The target is a putative quinol monooxygenase from Mycobacterium sp.: MAANNEVVLIAEATALPGKHDDLRHAFDILVRQTRAEEGVNAFILHEARDKPGHFMLYEVYRDQSAVEAHFATAHFGAIVKALAEFAEGGVPRLTYYTETGS

The starting design is an 85-residue minibinder: MKYSKDEALQKILKILLKIVKGGPKSYKESDLREAARIAKENGFNLDYIKNMFLATLKVAFDPEDEDYRRLHDRIEKVFKEEISR

A model of the two together, with the target as the first chain:
Amino acid sequence: MAANNEVVLIAEATALPGKHDDLRHAFDILVRQTRAEEGVNAFILHEARDKPGHFMLYEVYRDQSAVEAHFATAHFGAIVKALAEFAEGGVPRLTYYTETGS
Amino acid sequence: MKYSKDEALQKILKILLKIVKGGPKSYKESDLREAARIAKENGFNLDYIKNMFLATLKVAFDPEDEDYRRLHDRIEKVFKEEISR
Repeated sequence: MAANNEVVLIAEATALPGKHDDLRHAFDILVRQTRAEEGVNAFILHEARDKPGHFMLYEVYRDQSAVEAHFATAHFGAIVKALAEFAEGGVPRLTYYTETGS
Repeated sequence: MKYSKDEALQKILKILLKIVKGGPKSYKESDLREAARIAKENGFNLDYIKNMFLATLKVAFDPEDEDYRRLHDRIEKVFKEEISR
């Protein structure tokens, strides 16, 4: 596995009260569509065990160009719209990571 | 990569989301320029950030809406100008 160029992105969002299923559905669609992208090595949705409606995406991209290509897709546009409607604060919390090589 | 790239992306997304929520007439040109400037200063490819805006707004708005078409053209112009600076 050639990990030196890979980009790890962690995305978190919490659904508004009553919007858990709507946001989950939007994320399920995003996951399915994103996994078809060539530059995406992992894209795995998690929900917090003790906080229903709190979601986390573990995302691994081949390189920075793949991250930016993902941002330009229609399915990324759709999740941004869904977050505006269904998520607390209307935005995800995004954190970039660099693999340490361990 | 430092925290500035994470924060830059958050700020850019907040600008985009404000437009999505407010409609195609709700934008300020200064916000579009701020998004482009933040992207440039923090190492993002400006064409990709422009395309993120355009792809999102194409989903959010009616492509035959004149206000949307004006917004689309304004985004193209603002990002083109910031690439040139």

The site on the target comprises a mostly helical stretch from Gln64 to Ala84, a loop at Gly90 to Pro92, and a strand from Arg93 to Tyr96. All structures and changes in binding are computer predictions, not laboratory measurements. Each candidate is made from, and compared with, the best design so far, called the reference.

What does M1G, in the loop that begins the binder, do? Predicted affinity is essentially unchanged, and the starting design remains the reference. Neither version can be placed reliably on the target, so there are no contacts to compare.

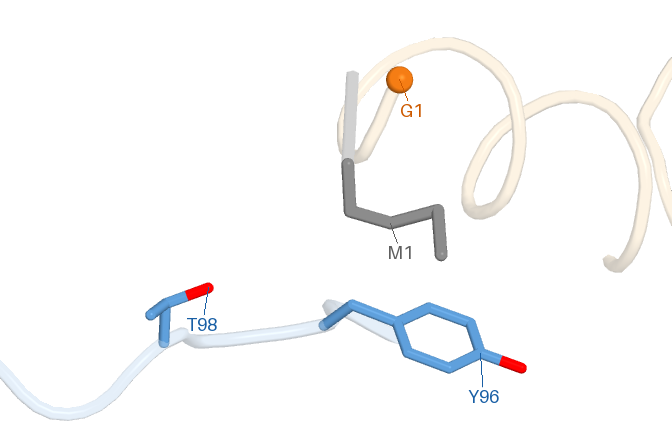
M1G near target Tyr96 and Thr98, with the old side chain gray, the new one orange and target residues blue. Each close-up shows one of several predicted models, with close polar atoms joined by dashes; a bond that most other predictions lack is treated as absent in the text.

What happens when D6E and Q10N in helix 1 are combined with A55T in helix 3? Predicted affinity rises sharply, and this candidate becomes the reference. The binder now has a defined pose. Its Glu6 lies against target Thr95 and Tyr96 and hydrogen-bonds to the Tyr96 backbone. Its Asn10 and Thr55 touch target Leu94 and Ala72, respectively, and bond to their backbones. Such directional bonds plausibly fix the binder's orientation, though no single mutation can take the credit.

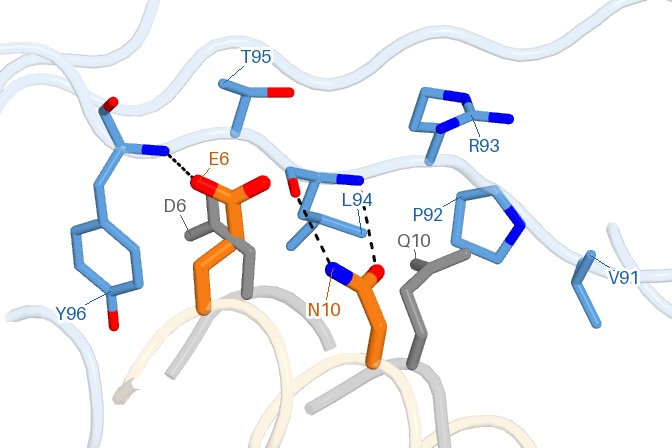
D6E and Q10N beside target Val91 through Tyr96.

How does an aromatic ring fare in helix 1, with E6Y? The candidate is predicted to bind far worse and is dropped. Binder Glu6 bonds to the target strand, whereas with tyrosine no dependable pose emerges. The rigid ring may be too bulky to put its hydroxyl where that bond forms.

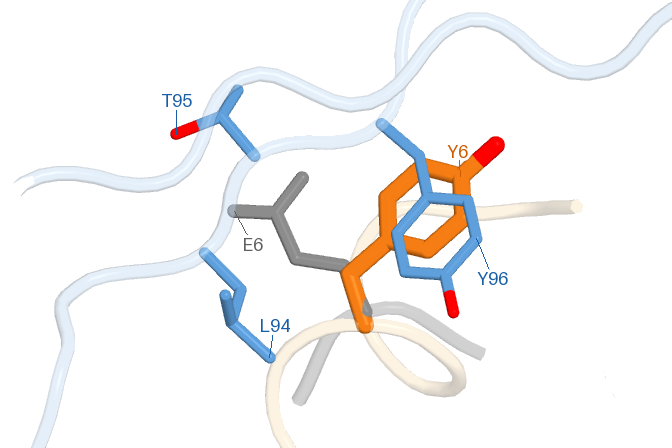
E6Y with target Leu94, Thr95 and Tyr96.

What follows from L9K, a turn further along helix 1? It is predicted to destabilize the complex severely, so the reference stands. Binder Leu9 nestles against target Phe71, Leu94 and Tyr96, and with lysine the pose becomes uncertain. Burying a charge in this hydrophobic patch is probably costly.

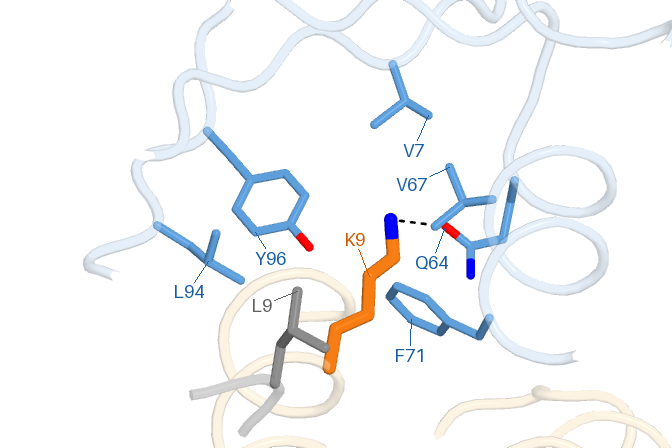
L9K among target residues including Phe71, Leu94 and Tyr96.

How do E6M, L9A and T55L perform together? They come out far behind in the prediction and are discarded. No clear pose remains. Methionine and leucine cannot reproduce the hydrogen bonds of binder Glu6 and Thr55, and alanine offers the hydrophobic patch less than leucine does. Any of these losses could be responsible.

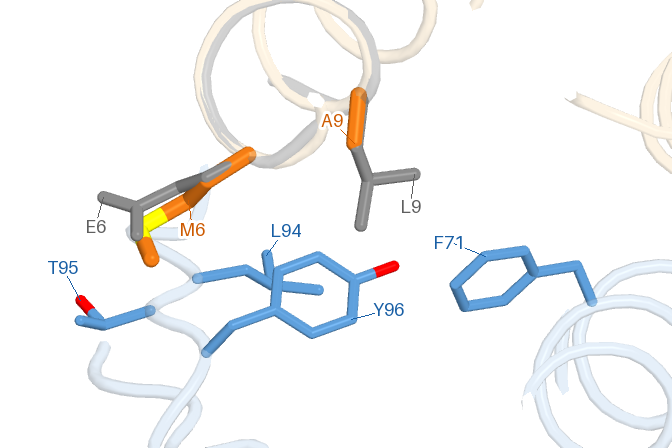
E6M and L9A laid onto the reference pose, with target Phe71, Leu94, Thr95 and Tyr96.

What is the effect of N51Y in helix 3? The prediction is about level, and asparagine stays. Binder Asn51 only grazes target Ala72, while tyrosine rests against it. Extra contact with this small side chain apparently adds little.

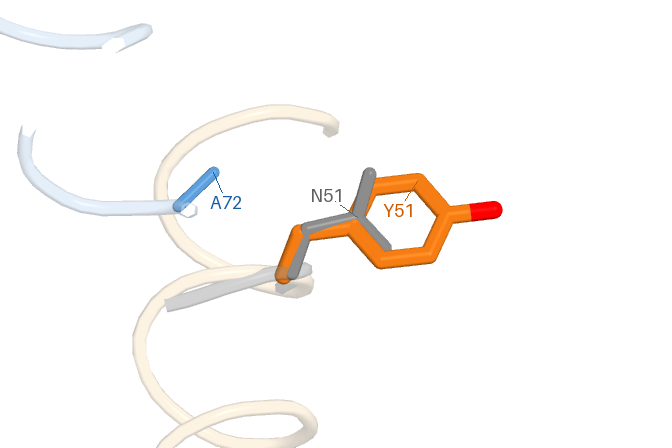
N51Y next to target Ala72.

How does the complex respond to F44L, in a binder loop? Predicted affinity falls steeply, so phenylalanine is retained. Binder Phe44 presses against target Glu68, but leucine merely brushes Gln64 and Glu68. Helix 1 suffers too: binder Lys5 loses target Tyr96, and binder Leu9 and Leu13 lose target Leu94. The ring may therefore brace the interface beyond its own contact.

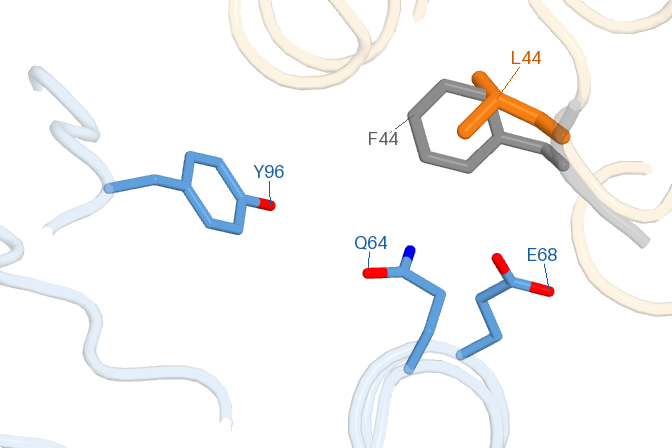
F44L with target Gln64, Glu68 and Tyr96.

What does L17Q do in helix 1? It is expected to reduce affinity and is not kept. Binder Leu17 meets target Val80, Ala84 and Val91, while glutamine gives up Val80 and touches Gly90. Binder Leu9, Leu13 and Val59 also part from target Tyr96, Leu94 and Gly77, respectively. A polar amide seems a poorer match for this nonpolar surface.

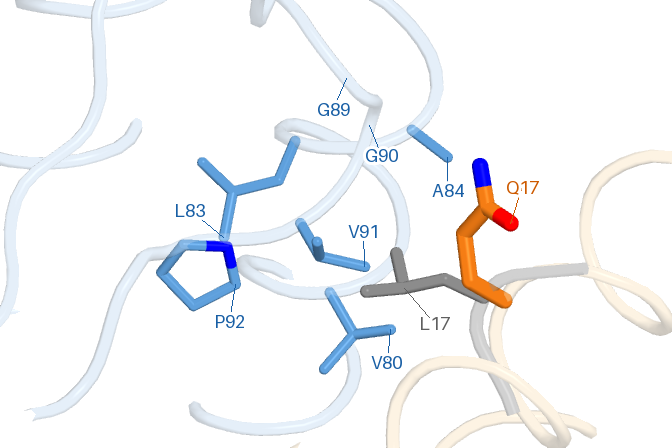
L17Q with target residues including Val80, Ala84, Gly90 and Val91.

And the same exchange next door, L16Q? This candidate is predicted to bind much worse, leaving the reference in place. Binder Leu16 sits against target Val80, and glutamine leaves the docking unresolved. The leucine probably supplies needed hydrophobic packing, and may also support the binder's own fold.

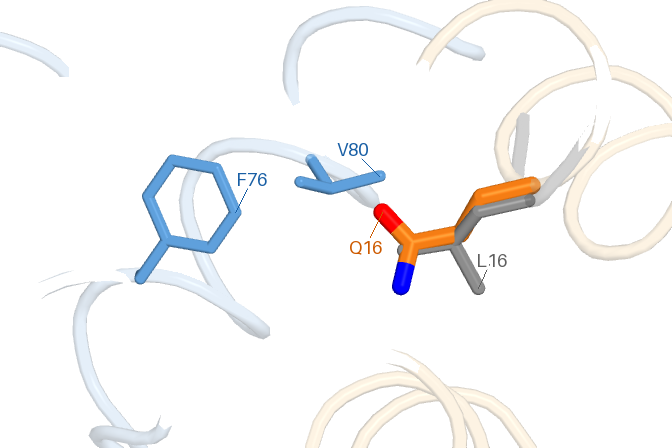
L16Q near target Phe76 and Val80.

How does F44I work out in the loop? It comes out far behind in the prediction and is set aside. Where binder Phe44 lies against target Glu68, isoleucine yields no trustworthy pose. Taken with F44L, this suggests that hydrophobicity is not enough and that the ring's size or flat shape matters.

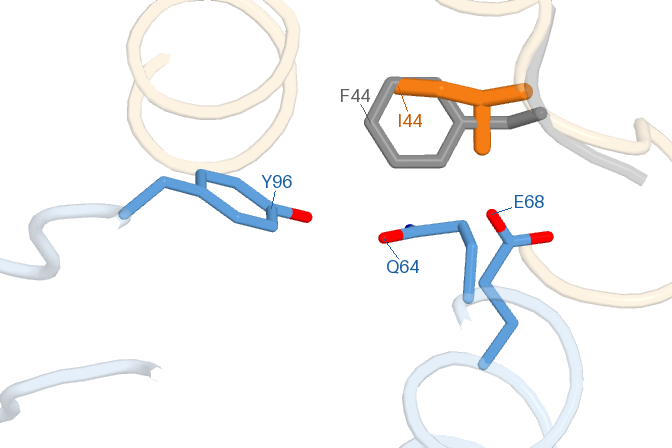
F44I laid onto the reference pose, with target Gln64, Glu68 and Tyr96.

What comes of V59H in helix 3? Predicted affinity falls, and valine stays. Binder Val59 covers target Gly77 and Ala78, and histidine also reaches Ala74 and Lys81. Binder Tyr48 and Asn51 gain contact with target Ala72, but the hydrogen bond from binder Thr55 moves from the backbone of target Ala72 to that of Thr73. The larger ring may nudge helix 3 into a less favorable position despite the added contacts.

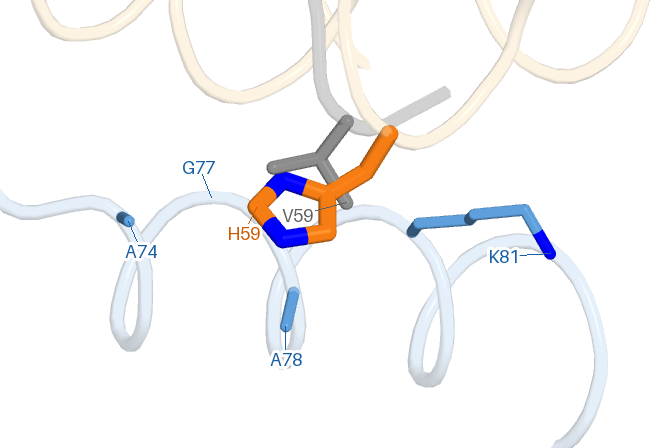
V59H with target Ala74, Gly77, Ala78 and Lys81.

What if helix 1 carries N10E? The mutation is expected to reduce affinity greatly and is rejected. Binder Asn10 bonds to the backbone of target Leu94, while glutamate gives no settled pose. An amide can both donate and accept hydrogen bonds, whereas glutamate is longer, charged and only an acceptor, so it may not pair with the strand.

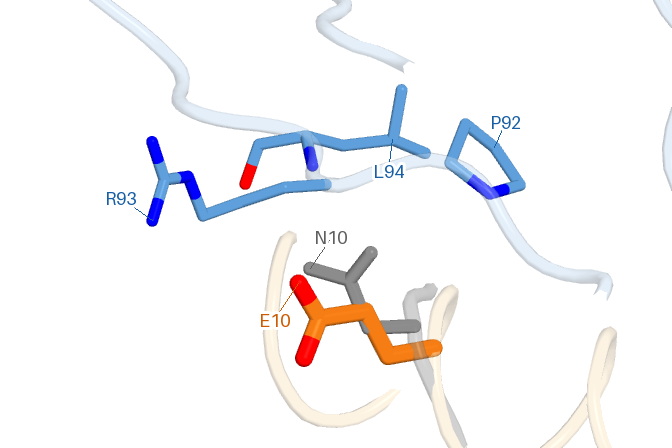
N10E beside target Pro92, Arg93 and Leu94.

Where does I49M, in helix 3, leave the design? It comes out far ahead in the prediction and becomes the reference. Binder Ile49 has no consistent contact with the target, and methionine only skims target Glu68. The contacts do not explain the gain, though altered packing within the binder is one possibility.

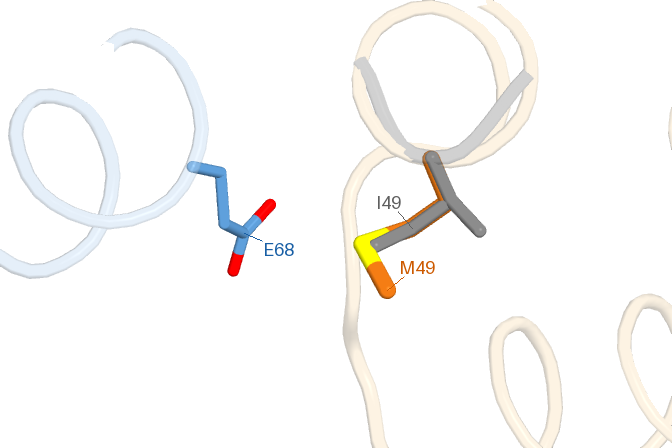
I49M near target Glu68.

What is the result of K5L and V20T in helix 1 with M52G in helix 3? The set is predicted to destabilize the complex strongly and is not adopted. Binder position 5 keeps target Gln64 but trades Tyr96 for Val7, and position 20 shifts from target Ala84 to Val80. Binder Met52 lies against target Phe71 and Phe76, whereas glycine scarcely reaches Phe71 and Ala72. Although binder Phe44 gains target Gln64 and binder Met49 gains target Phe71, the hold on the target strand loosens: binder Glu6 loses Thr95 and its bond to Tyr96, and binder Leu9 loses Leu94. Removing the methionine could leave a cavity, but the effects cannot be separated.

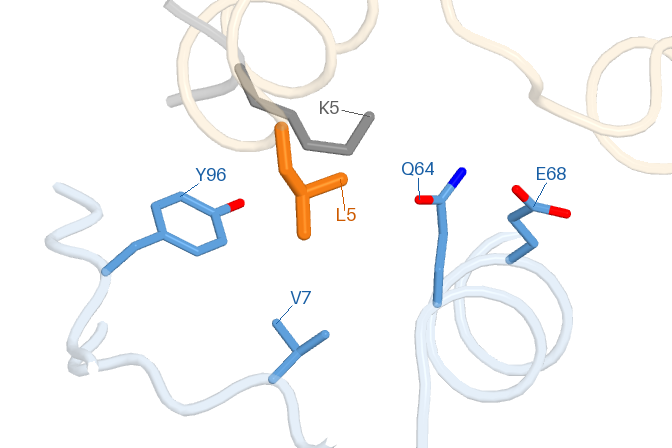
K5L with target Val7, Gln64, Glu68 and Tyr96.

How does a candidate with L9F, M52Y and A60Y compare? It is predicted to bind far worse, and the reference holds. Binder Leu9 and Met52 both meet target Phe71, and binder Ala60 lightly touches target Lys81, but with the new rings the placement is uncertain. Crowding is a plausible cause, though it cannot be pinned on one mutation.

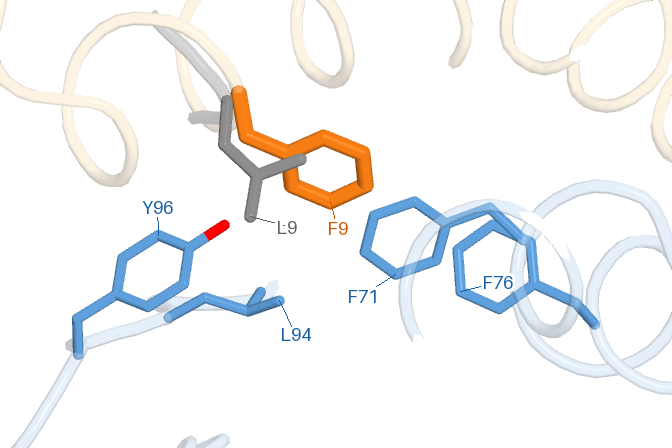
L9F laid onto the reference pose, with target Phe71, Phe76, Leu94 and Tyr96.

What about E6L in helix 1? Predicted affinity falls a long way, so leucine is not kept. Binder Glu6 bonds to the backbone of target Tyr96, which a leucine side chain cannot do, and the pose is no longer well defined. Nonpolar bulk seems to be no substitute for that bond.

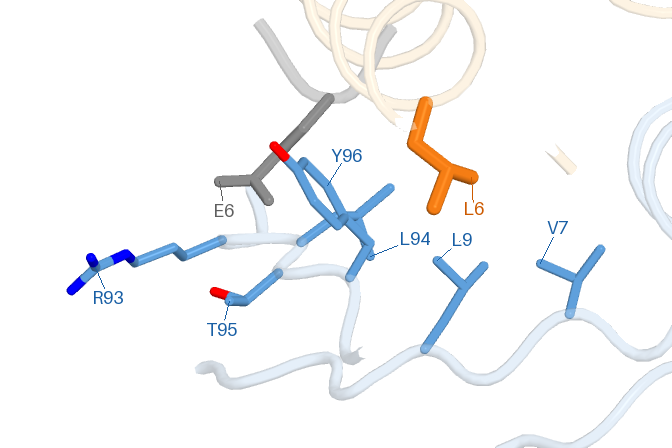
E6L with target residues including Arg93 through Tyr96.

And E6S at the same position? It is expected to enhance affinity, and this candidate becomes the reference. Serine gives up glutamate's packing against target Thr95 and Tyr96 but keeps the bond to the Tyr96 backbone. Further along, binder Leu17 exchanges target Gly90 for Pro92. The hydrogen bond appears to be what counts, and a short side chain may form it with less loss of flexibility.

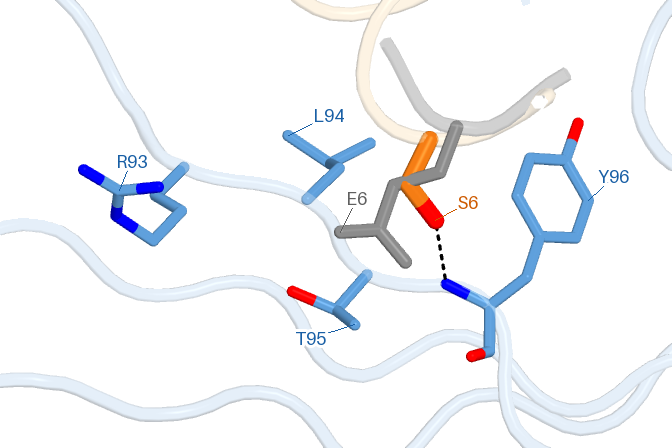
E6S beside target Arg93 through Tyr96.

What does N45S do in the binder's loop? Predicted affinity holds about steady, and the reference is unchanged. Both asparagine and serine bond to target Glu68 through their own backbone, which probably explains why the exchange matters little.

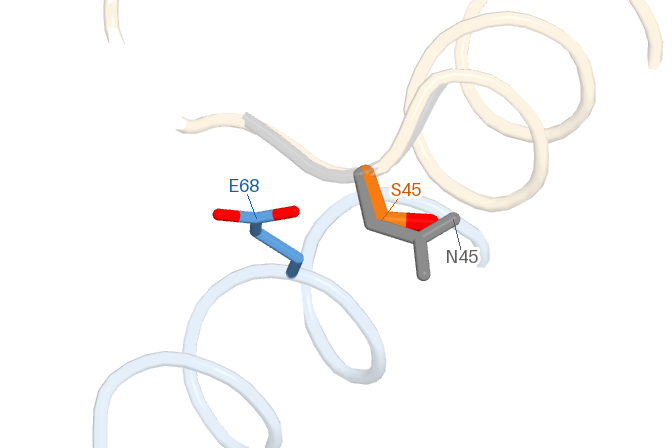
N45S next to target Glu68.

The best design overall, predicted to bind far better than the start, carries D6S, Q10N, I49M and A55T: MKYSKSEALNKILKILLKIVKGGPKSYKESDLREAARIAKENGFNLDYMKNMFLTTLKVAFDPEDEDYRRLHDRIEKVFKEEISR

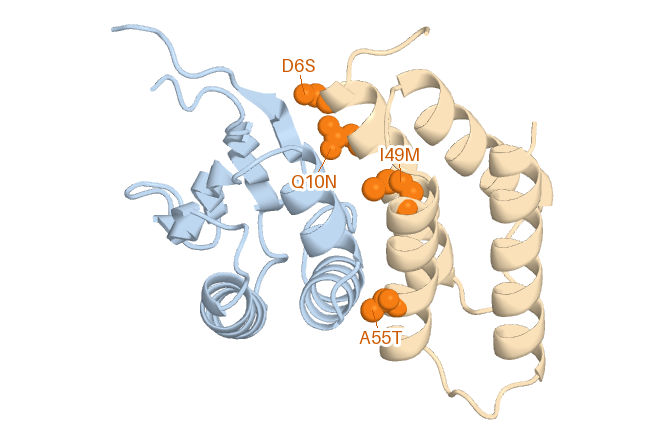
The final complex, with the target pale blue, the binder pale orange and side chains that differ from the start as orange spheres.

The predictions favor a binder that combines hydrophobic packing with hydrogen bonds to the target's backbone. Small polar side chains supply the bonds: binder Ser6 to target Tyr96, Asn10 to target Leu94, and Thr55 to target Ala72. Binder leucines 9, 13, 16 and 17, with Met52, cover the nonpolar surface around target Phe71, Phe76, Val80, Val91 and Leu94. The predictions also prefer phenylalanine at binder position 44, a compact valine at 59, and methionine at 49, even though it hardly touches the target.

They disfavor polar or charged replacements for binder leucines 9, 16 and 17, bulky hydrophobic or aromatic residues at 6, glutamate at 10, branched aliphatic residues at 44, and histidine at 59. Positions 1, 45 and 51 tolerate the replacements tried, and added contact alone is not expected to enhance affinity.